# Fitting a minibinder to putative nuclease p44

The surface our binder covers on putative nuclease p44, from Clostridia, includes an exposed strand edge, the loop that follows it, and a largely hydrophobic patch built from neighbouring strands and helices. The binder, 84 residues long, pairs its fourth strand with that edge, while its first helix and fifth strand meet the surrounding surface.

Target sequence: MREKVIEQKLRIEVKAKGGLALKFTSPGMAGVPDRIVLTSDGRVYFVELKAPGKHLSPRQVKISCLLEKLGHKVWVIDCLEKVEEFVDEIYSP

Starting binder: MMTAKAKVGDHTLTLEIEPVSPDELEIKIYDNGKPIMRLREFDDVKEAESRLKTAGKKAKIRLFAFDGSILEIDLANATIRLIN

Co-folded model of the target and the binder:
């Protein structure tokens, strides 16, 4: 299963709930998460996408920790089931 | 294309929201002319712009500036304040 398939499911399901799953890059910071998810009520989630069996690099781990210390939630999604879990969790009443 | 500028201390922030094609929206934020954030959305650009403005009014993102300062960025208003 390729990372692109996981990315497409995330983007489609977030959009179905009224949000956006924006592709994120930062020229001044290597290892940032692949996506920023914005909900219609203004919540922000960072999402790192991985192909199954792949792990965060040490740089990605460091950046995720920094983002969490800044008050952001960072999710690692490596399969279609985790996409469903993420969407259910963030849109749970 | 939408643009906004703001100055906070030594930082001049620029926000650019540009539909680069009918199915691609690009959002760029610069700090003193250097890009610090780039966001891209594909597919329905008009719907994406609408959702960004709604969500962005409440969403704040914290990042490091190039000088190591922690910046809190409000996407909808291109406003910034220092955190530390």
């Amino acid at each position: 299963m390729r990372e692109k398939v996981i990315e497409q499911k995330l983007r489609i399901e977030v959009k179905a709930k009224g949000g956006l799953a924006l592709k994120f890059t930062s020229p001044g910071m290597a290892g940032v998460p692949d996506r920023i998810v914005l909900t219609s009520d203004g919540r922000v989630y960072f999402v790192e996408l991985k192909a199954p069996g792949k792990h965060l690099s040490p740089r990605q781990v460091k950046i995720s920790c920094l983002l969490e210390k800044l008050g952001h939630k960072v999710w690692v999604i490596d399969c279609l089931e985790k996409v469903e879990e993420f969407v259910d969790e963030i849109y749970s009443p | 294309m939408m643009t906004a500028k703001a100055k906070v201390g030594d930082h001049t922030l620029t926000l650019e929201i540009e539909p680069v094609s009918p199915d691609e929206l690009e959002i760029k934020i610069y700090d003193n002319g250097k890009p610090i954030m780039r966001l891209r959305e594909f597919d329905d650009v008009k719907e994406a712009e609408s959702r960004l403005k709604t969500a962005g009014k409440k969403a704040k993102i914290r990042l490091f500036a190039f000088d190591g300062s922690i910046l809190e960025i409000d996407l909808a208003n291109a406003t910034i304040r220092l955190i530390n």

All structures and binding effects here are computed rather than measured, so they may be mistaken. Each step is compared with the reference, the best design so far, beginning with the starting binder.

## Step 1: L39I

Q: Is L39I predicted to strengthen the binder's hold on the target?

A: No, predicted binding gets much weaker. Binder Leu39, on the fourth strand, rests against target Leu22, Phe24 and Ile36. With isoleucine, no reliable complex emerges. Its branch lies closer to the backbone, which may fit poorly among the present neighbours.

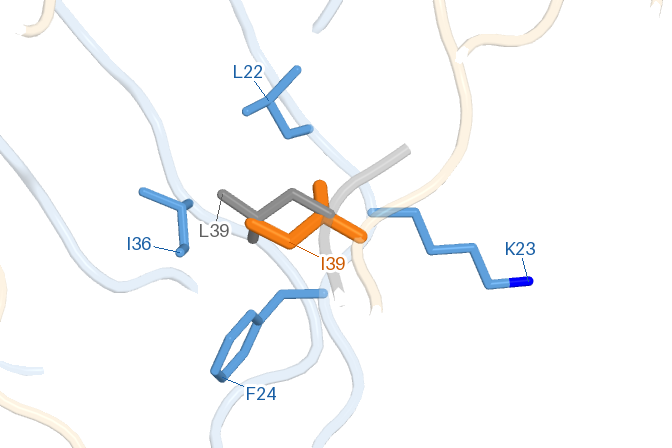
L39I, with the old side chain gray, the new one orange, and target Leu22, Lys23, Phe24 and Ile36 blue. These views use one predicted model apiece and draw its polar contacts as dashes; the discussion ignores those that don't recur across predictions.

## Step 2: L52Y

Q: Does L52Y impair predicted binding?

A: Yes, severely. Leu52, in the binder's first helix, only grazes target Leu20, Leu22 and Leu38. The tyrosine variant cannot be placed with confidence, perhaps because this hydrophobic space cannot take a large ring with a hydroxyl.

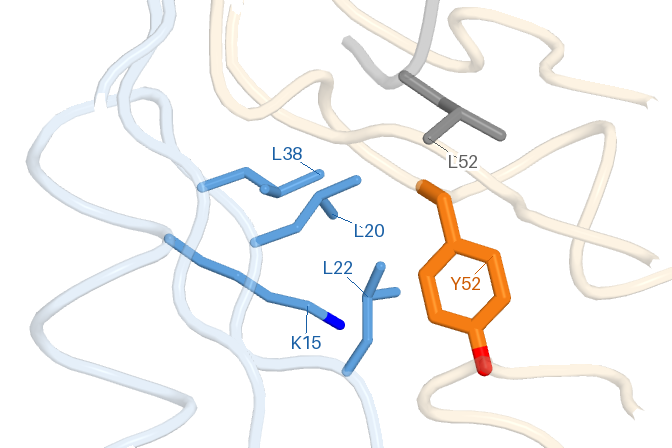
L52Y laid onto the earlier pose, beside target Leu20, Leu22 and Leu38.

## Step 3: R51L

Q: Would swapping the reference for the R51L variant improve our hit?

A: No, it is a large predicted setback. From the first helix, binder Arg51 hydrogen-bonds to the backbone of target Lys15 and Gly19 and lies against Gly18 and Leu20. A leucine side chain cannot make those bonds, which may be why no dependable binding mode remains.

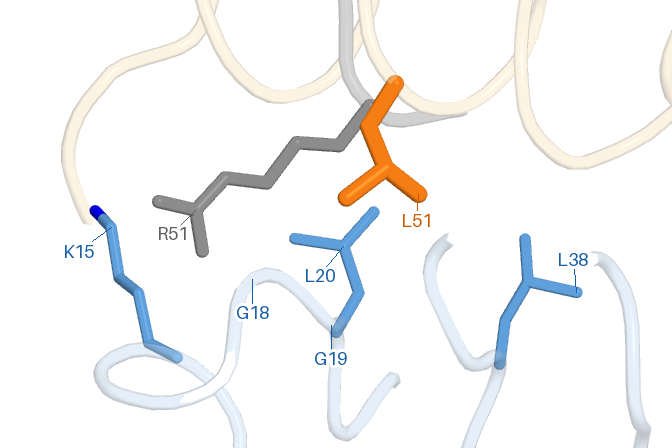
R51L with target Lys15, Gly18, Gly19 and Leu20.

## Step 4: M37F

Q: Does M37F weaken the modelled interaction?

A: No, the modelled interaction tightens. On the fourth strand, binder Met37 contacts target Phe24, whereas Phe37 also reaches Ser26 and Met29. The broad, rigid ring probably fills this site better. Binder Pro35 loses its packing with target Pro27, and binder Asp43 its salt bridge to target Arg11, yet M37F becomes the reference.

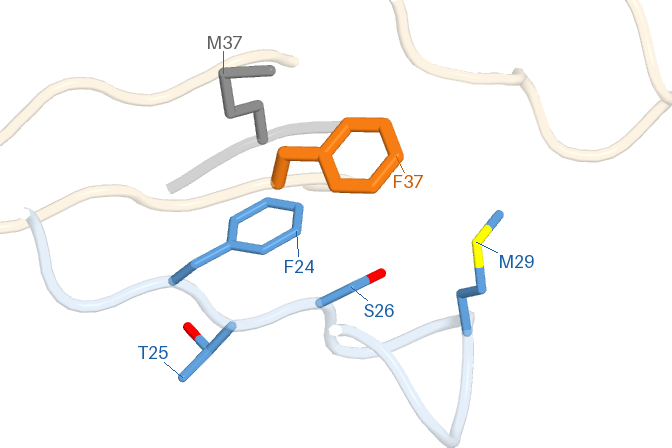
M37F with target Phe24, Ser26 and Met29.

## Step 5: F37Q

Q: Would F37Q be expected to mature affinity?

A: No, it sharply erodes predicted affinity. A polar amide replaces the ring that meets target Phe24, Ser26 and Met29, and the binder's placement becomes uncertain. The site appears to need hydrophobic surface.

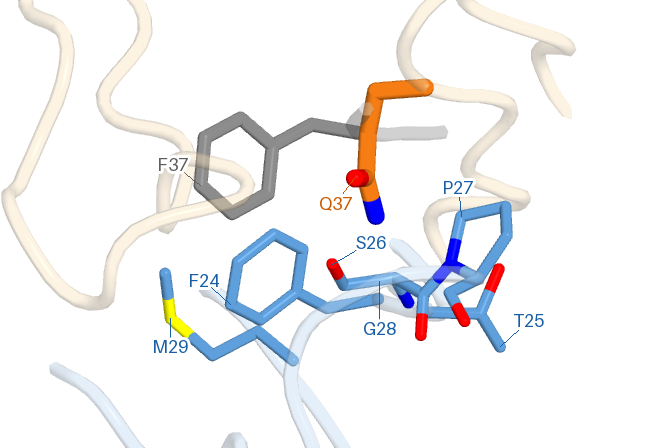
F37Q laid onto the earlier pose, near target Phe24, Ser26 and Met29.

## Step 6: L39Q/L52I

Q: What binding outcome should we expect from L39Q/L52I?

A: Binding is likely much impaired relative to the reference. Binder Leu39 contacts target Leu22, Phe24 and Ile36, while binder Leu52 brushes target Leu20 and Leu38. The variant yields no trustworthy complex. Burying a polar glutamine is a plausible cost, but the two substitutions are not separated.

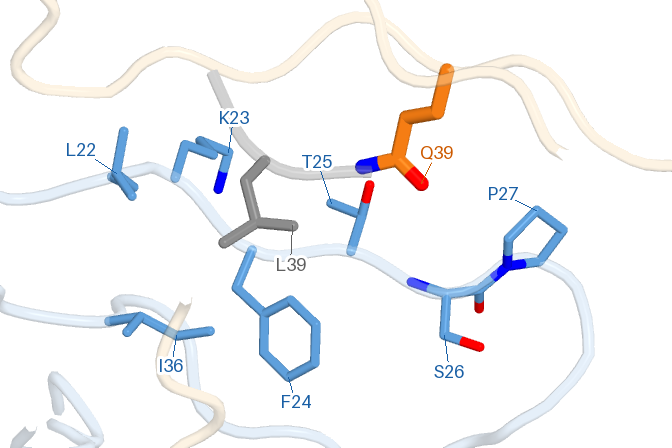
L39Q laid onto the earlier pose, near target Leu22, Phe24 and Ile36.

## Step 7: R51F/F64L

Q: Does R51F/F64L strengthen the binder's computed grip?

A: No, computed binding gets far weaker. Binder Phe51 touches target Gly19, Leu20, Leu38, Thr39 and Ser40, but lacks arginine's hydrogen bond to the Gly19 backbone. On the fifth strand, binder Leu64 keeps phenylalanine's contacts with target Leu66 and Leu70. Binder Asp43 even regains target Arg11, and binder Ala55 meets target Ser40. The lost bond, the smaller side chain at 64, or both may outweigh these gains.

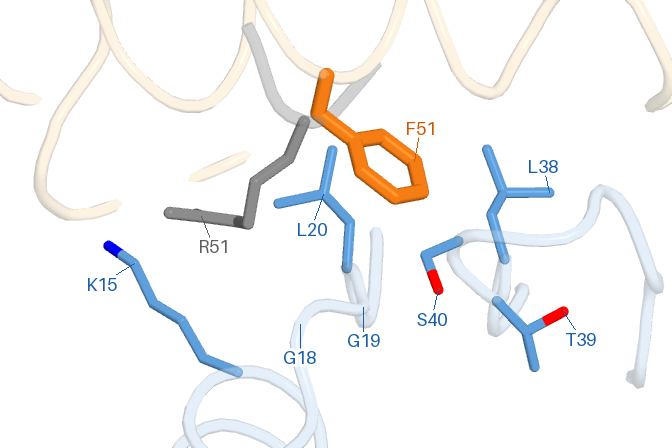
R51F with target Gly19, Leu20, Leu38, Thr39 and Ser40.

## Step 8: E41A

Q: Is E41A expected to impair binding?

A: Yes, predicted binding is badly impaired. In this reference, Glu41 of the binder's fourth strand leans on target Leu20. With alanine, the binder finds no convincing position, suggesting that a methyl group is too short to support this packing.

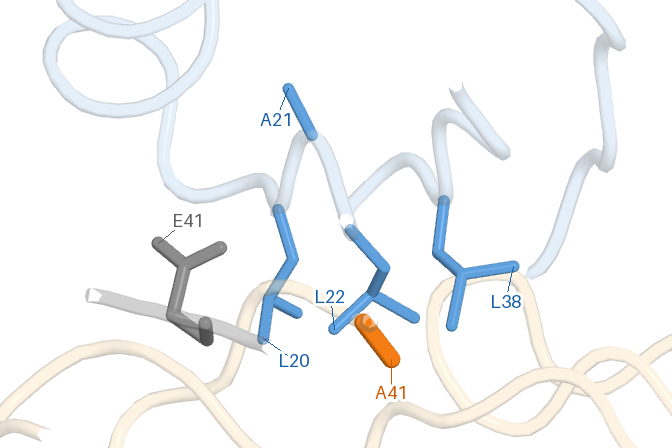
E41A laid onto the earlier pose, near target Leu20, Ala21 and Leu22.

## Step 9: F37D

Q: Would trading the reference for the F37D variant improve our hit?

A: No, the prediction is a major setback. The ring against target Phe24, Ser26 and Met29 is gone, and no reliable arrangement remains. Aspartate probably shares glutamine's problem here, with the added cost of burying a charge.

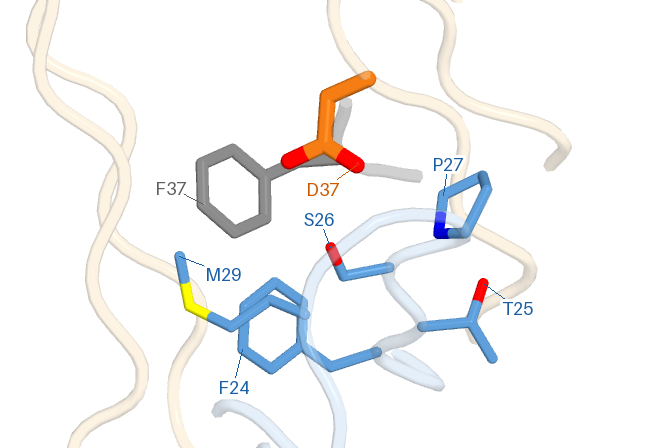
F37D laid onto the earlier pose, beside target Phe24, Ser26 and Met29.

## Step 10: A59D

Q: Does A59D weaken the predicted interaction?

A: Yes, greatly. Ala59, in a binder loop, sits against target Gly42. The aspartate variant has no well-defined placement, possibly because its carboxylate must shed water near hydrophobic target Leu38 and Val44.

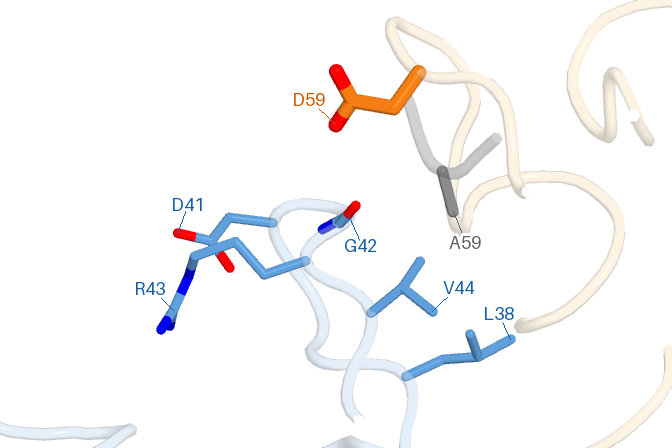
A59D laid onto the earlier pose, near target Leu38, Asp41, Gly42 and Val44.

## Step 11: L39I

Q: Would L39I, now alongside Phe37, be expected to mature affinity?

A: Yes, predicted affinity matures, and L39I joins the reference. Binder Ile39 meets target Leu22, Phe24 and Ile36, just as leucine does, and binder Glu41 gains contact with target Leu22. Only M37F distinguishes this background from that of step 1, so the neighbouring ring may settle the strand in a way that suits isoleucine. A substitution's value can depend on its neighbours.

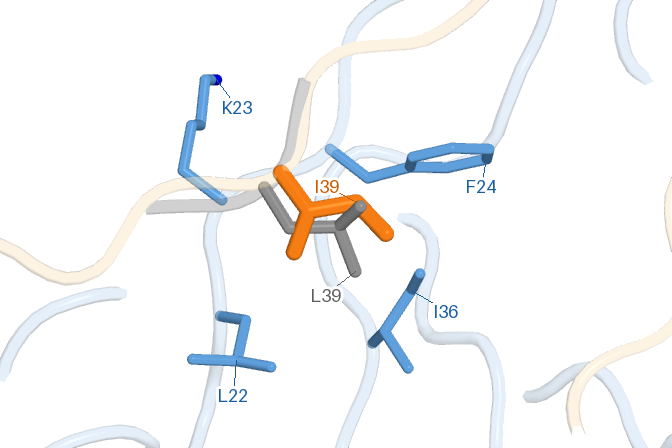
L39I with target Leu22, Lys23, Phe24 and Ile36.

## Step 12: L63F

Q: How should we expect L63F to compare with the reference?

A: Binding is likely impaired. On the fifth strand, binder Leu63 contacts target Phe24 and Phe46, but Phe63 meets Met29 and Leu67 instead. Binder Ile61 gains target Ile36, while binder Phe66 loses target Gly28. The ring seems too large for leucine's niche.

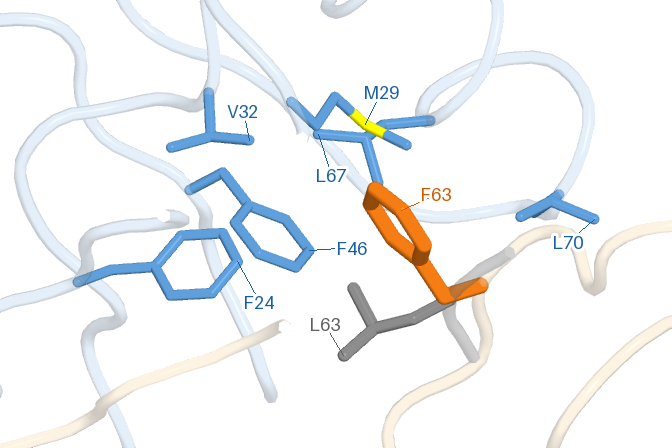
L63F with target Phe24, Met29, Phe46 and Leu67.

## Step 13: R40Y

Q: Is R40Y predicted to strengthen the binder's hold?

A: No, predicted binding gets weaker. Binder position 40 keeps its strand-pairing backbone hydrogen bond with target Lys23, and tyrosine adds packing against that lysine. These contacts do not explain the loss.

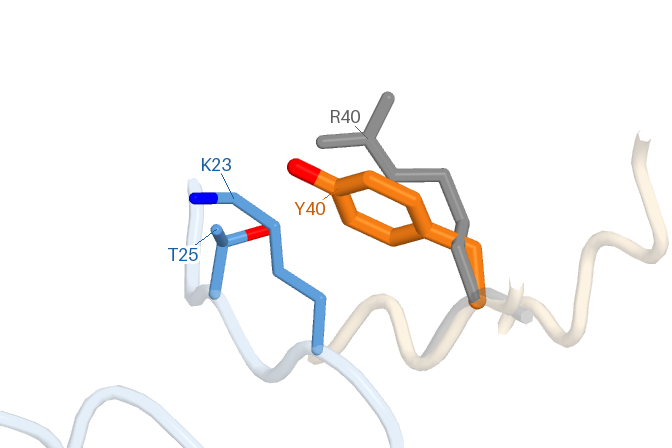
R40Y with target Lys23 and Thr25.

## Step 14: E41Y

Q: Does E41Y impair modelled binding?

A: No, modelled binding stays about the same, and the reference keeps Glu41. That glutamate now forms a salt bridge with target Lys15 and touches Leu20 and Leu22. Tyrosine gives up the bridge but covers Leu20, Ala21 and Leu22. Taken with E41A, this suggests that reach and packing matter more here than charge.

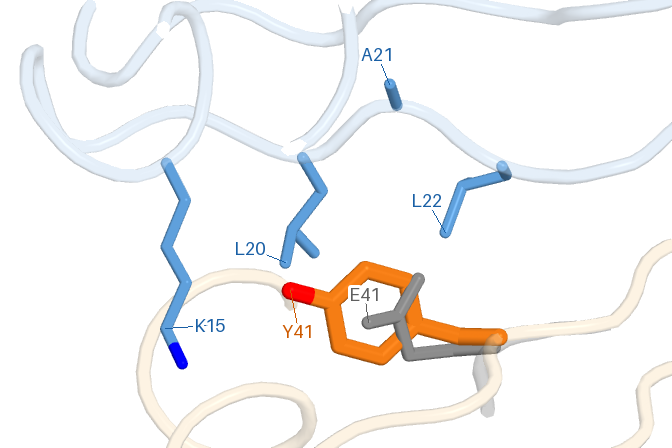
E41Y with target Lys15, Leu20, Ala21 and Leu22.

## Step 15: P35V/A59L

Q: Would swapping the reference for P35V/A59L improve our hit?

A: Yes, it is a predicted improvement, and both substitutions carry forward. On the fourth strand, binder Val35 rests against target Pro27, which proline only skims. Binder Leu59 keeps target Gly42 and extends to Leu38. Elsewhere, binder Ile61 gains target Ile36 and Phe46, and binder Phe66 gains target Met29. Fuller hydrophobic packing probably helps, though neither substitution can be credited alone.

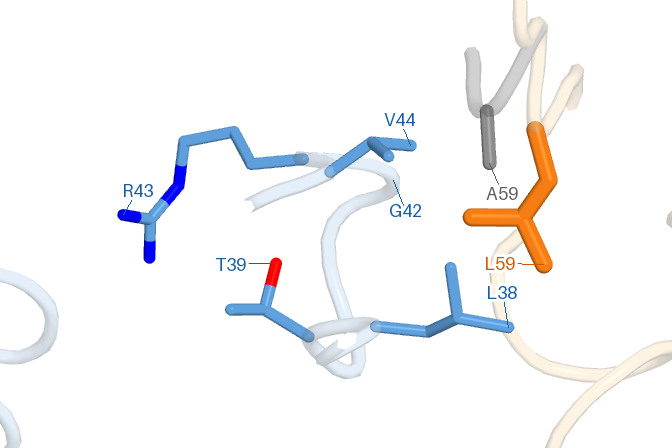
A59L with target Leu38, Gly42 and Val44.

## Step 16: F64I

Q: Does F64I weaken the computed interaction?

A: Yes, by a wide margin. Binder Phe64 now spans target Met29, Ile63, Leu66 and Leu67, linking the loop to a helix. The smaller isoleucine presumably cannot cover that distance, and the complex becomes uncertain.

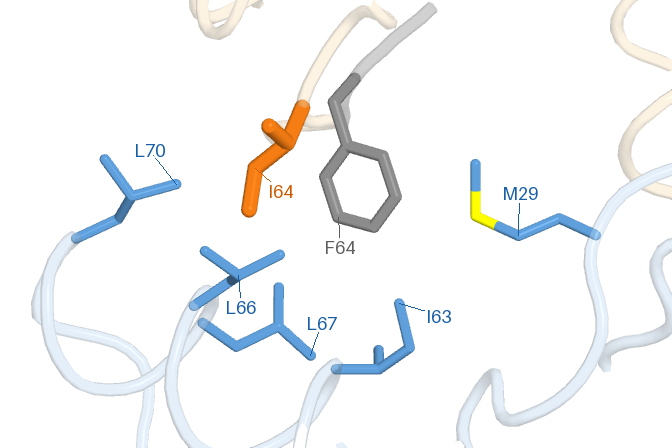
F64I with target Met29, Ile63, Leu66 and Leu67.

## Step 17: I36L/L52F

Q: Would I36L/L52F count as affinity-maturing in the predictions?

A: No, predicted affinity erodes steeply. On the fourth strand, binder Ile36 hydrogen-bonds through its backbone to target Ser26, while binder Leu52 now sits against target Leu20. The variant gives no credible binding mode. Crowding by a ring at 52 would echo L52Y, but I36L may also contribute.

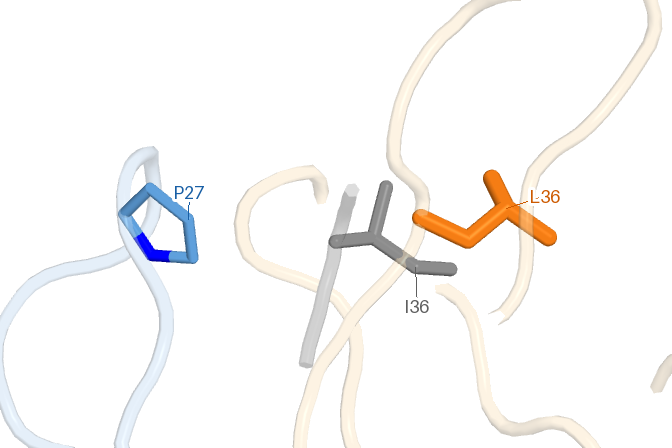
I36L laid onto the earlier pose, near target Pro27.

## Step 18: F42E

Q: What is the expected binding outcome of F42E?

A: It is likely impaired relative to the reference. Phe42, in a binder loop, lies along target Lys23, whereas glutamate forms a salt bridge with target Arg35. Binder Ile61, Phe64 and Phe66 lose target Phe46, Leu67 and Gly28, respectively. The new charge pair apparently fails to repay the lost packing.

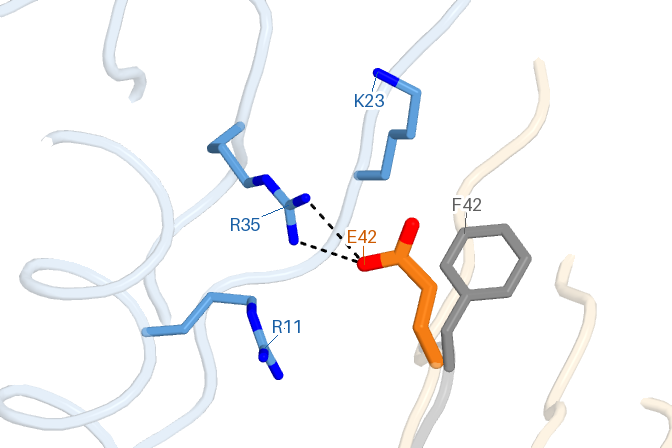
F42E with target Arg11, Lys23 and Arg35.

## P35V/M37F/L39I/A59L: what the target wants

The best design is the reference from step 15, which carries P35V/M37F/L39I/A59L and is predicted to bind far better than the start.

Final binder: MMTAKAKVGDHTLTLEIEPVSPDELEIKIYDNGKVIFRIREFDDVKEAESRLKTAGKKLKIRLFAFDGSILEIDLANATIRLIN

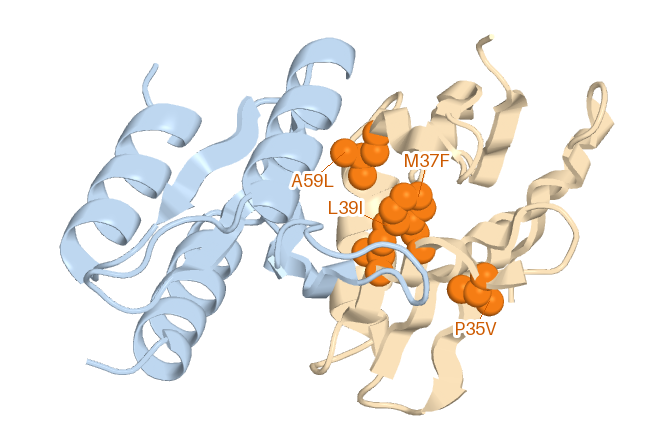
The final complex, with the target pale blue, the binder pale orange, and the side chains changed by P35V/M37F/L39I/A59L as orange spheres.

The predictions favor a binder that pairs with the target's strand edge, through backbone bonds from binder Arg38 and Arg40 to target Thr25 and Lys23, and covers the adjoining patch with well-fitted hydrophobic side chains. On the binder, that means phenylalanine at 37, isoleucine at 39 once that ring is present, and Val35 together with Leu59. Along the fifth strand, they favor keeping Ile61, the compact Leu63 and the broad ring of Phe64.

Around this core, they favor keeping binder Arg51 with its hydrogen bonds to the target backbone, along with Arg40, Phe42 and Leu52. Position 41 appears to need enough length to reach target Leu20 or Leu22, which glutamate and tyrosine both supply.

They disfavor polar side chains at binder position 37, aspartate at 59, alanine at 41, rings at 52 or 63, and a smaller side chain at 64. An added contact or salt bridge offers no assurance of better predicted binding, especially when existing packing or hydrogen bonds are given up for it.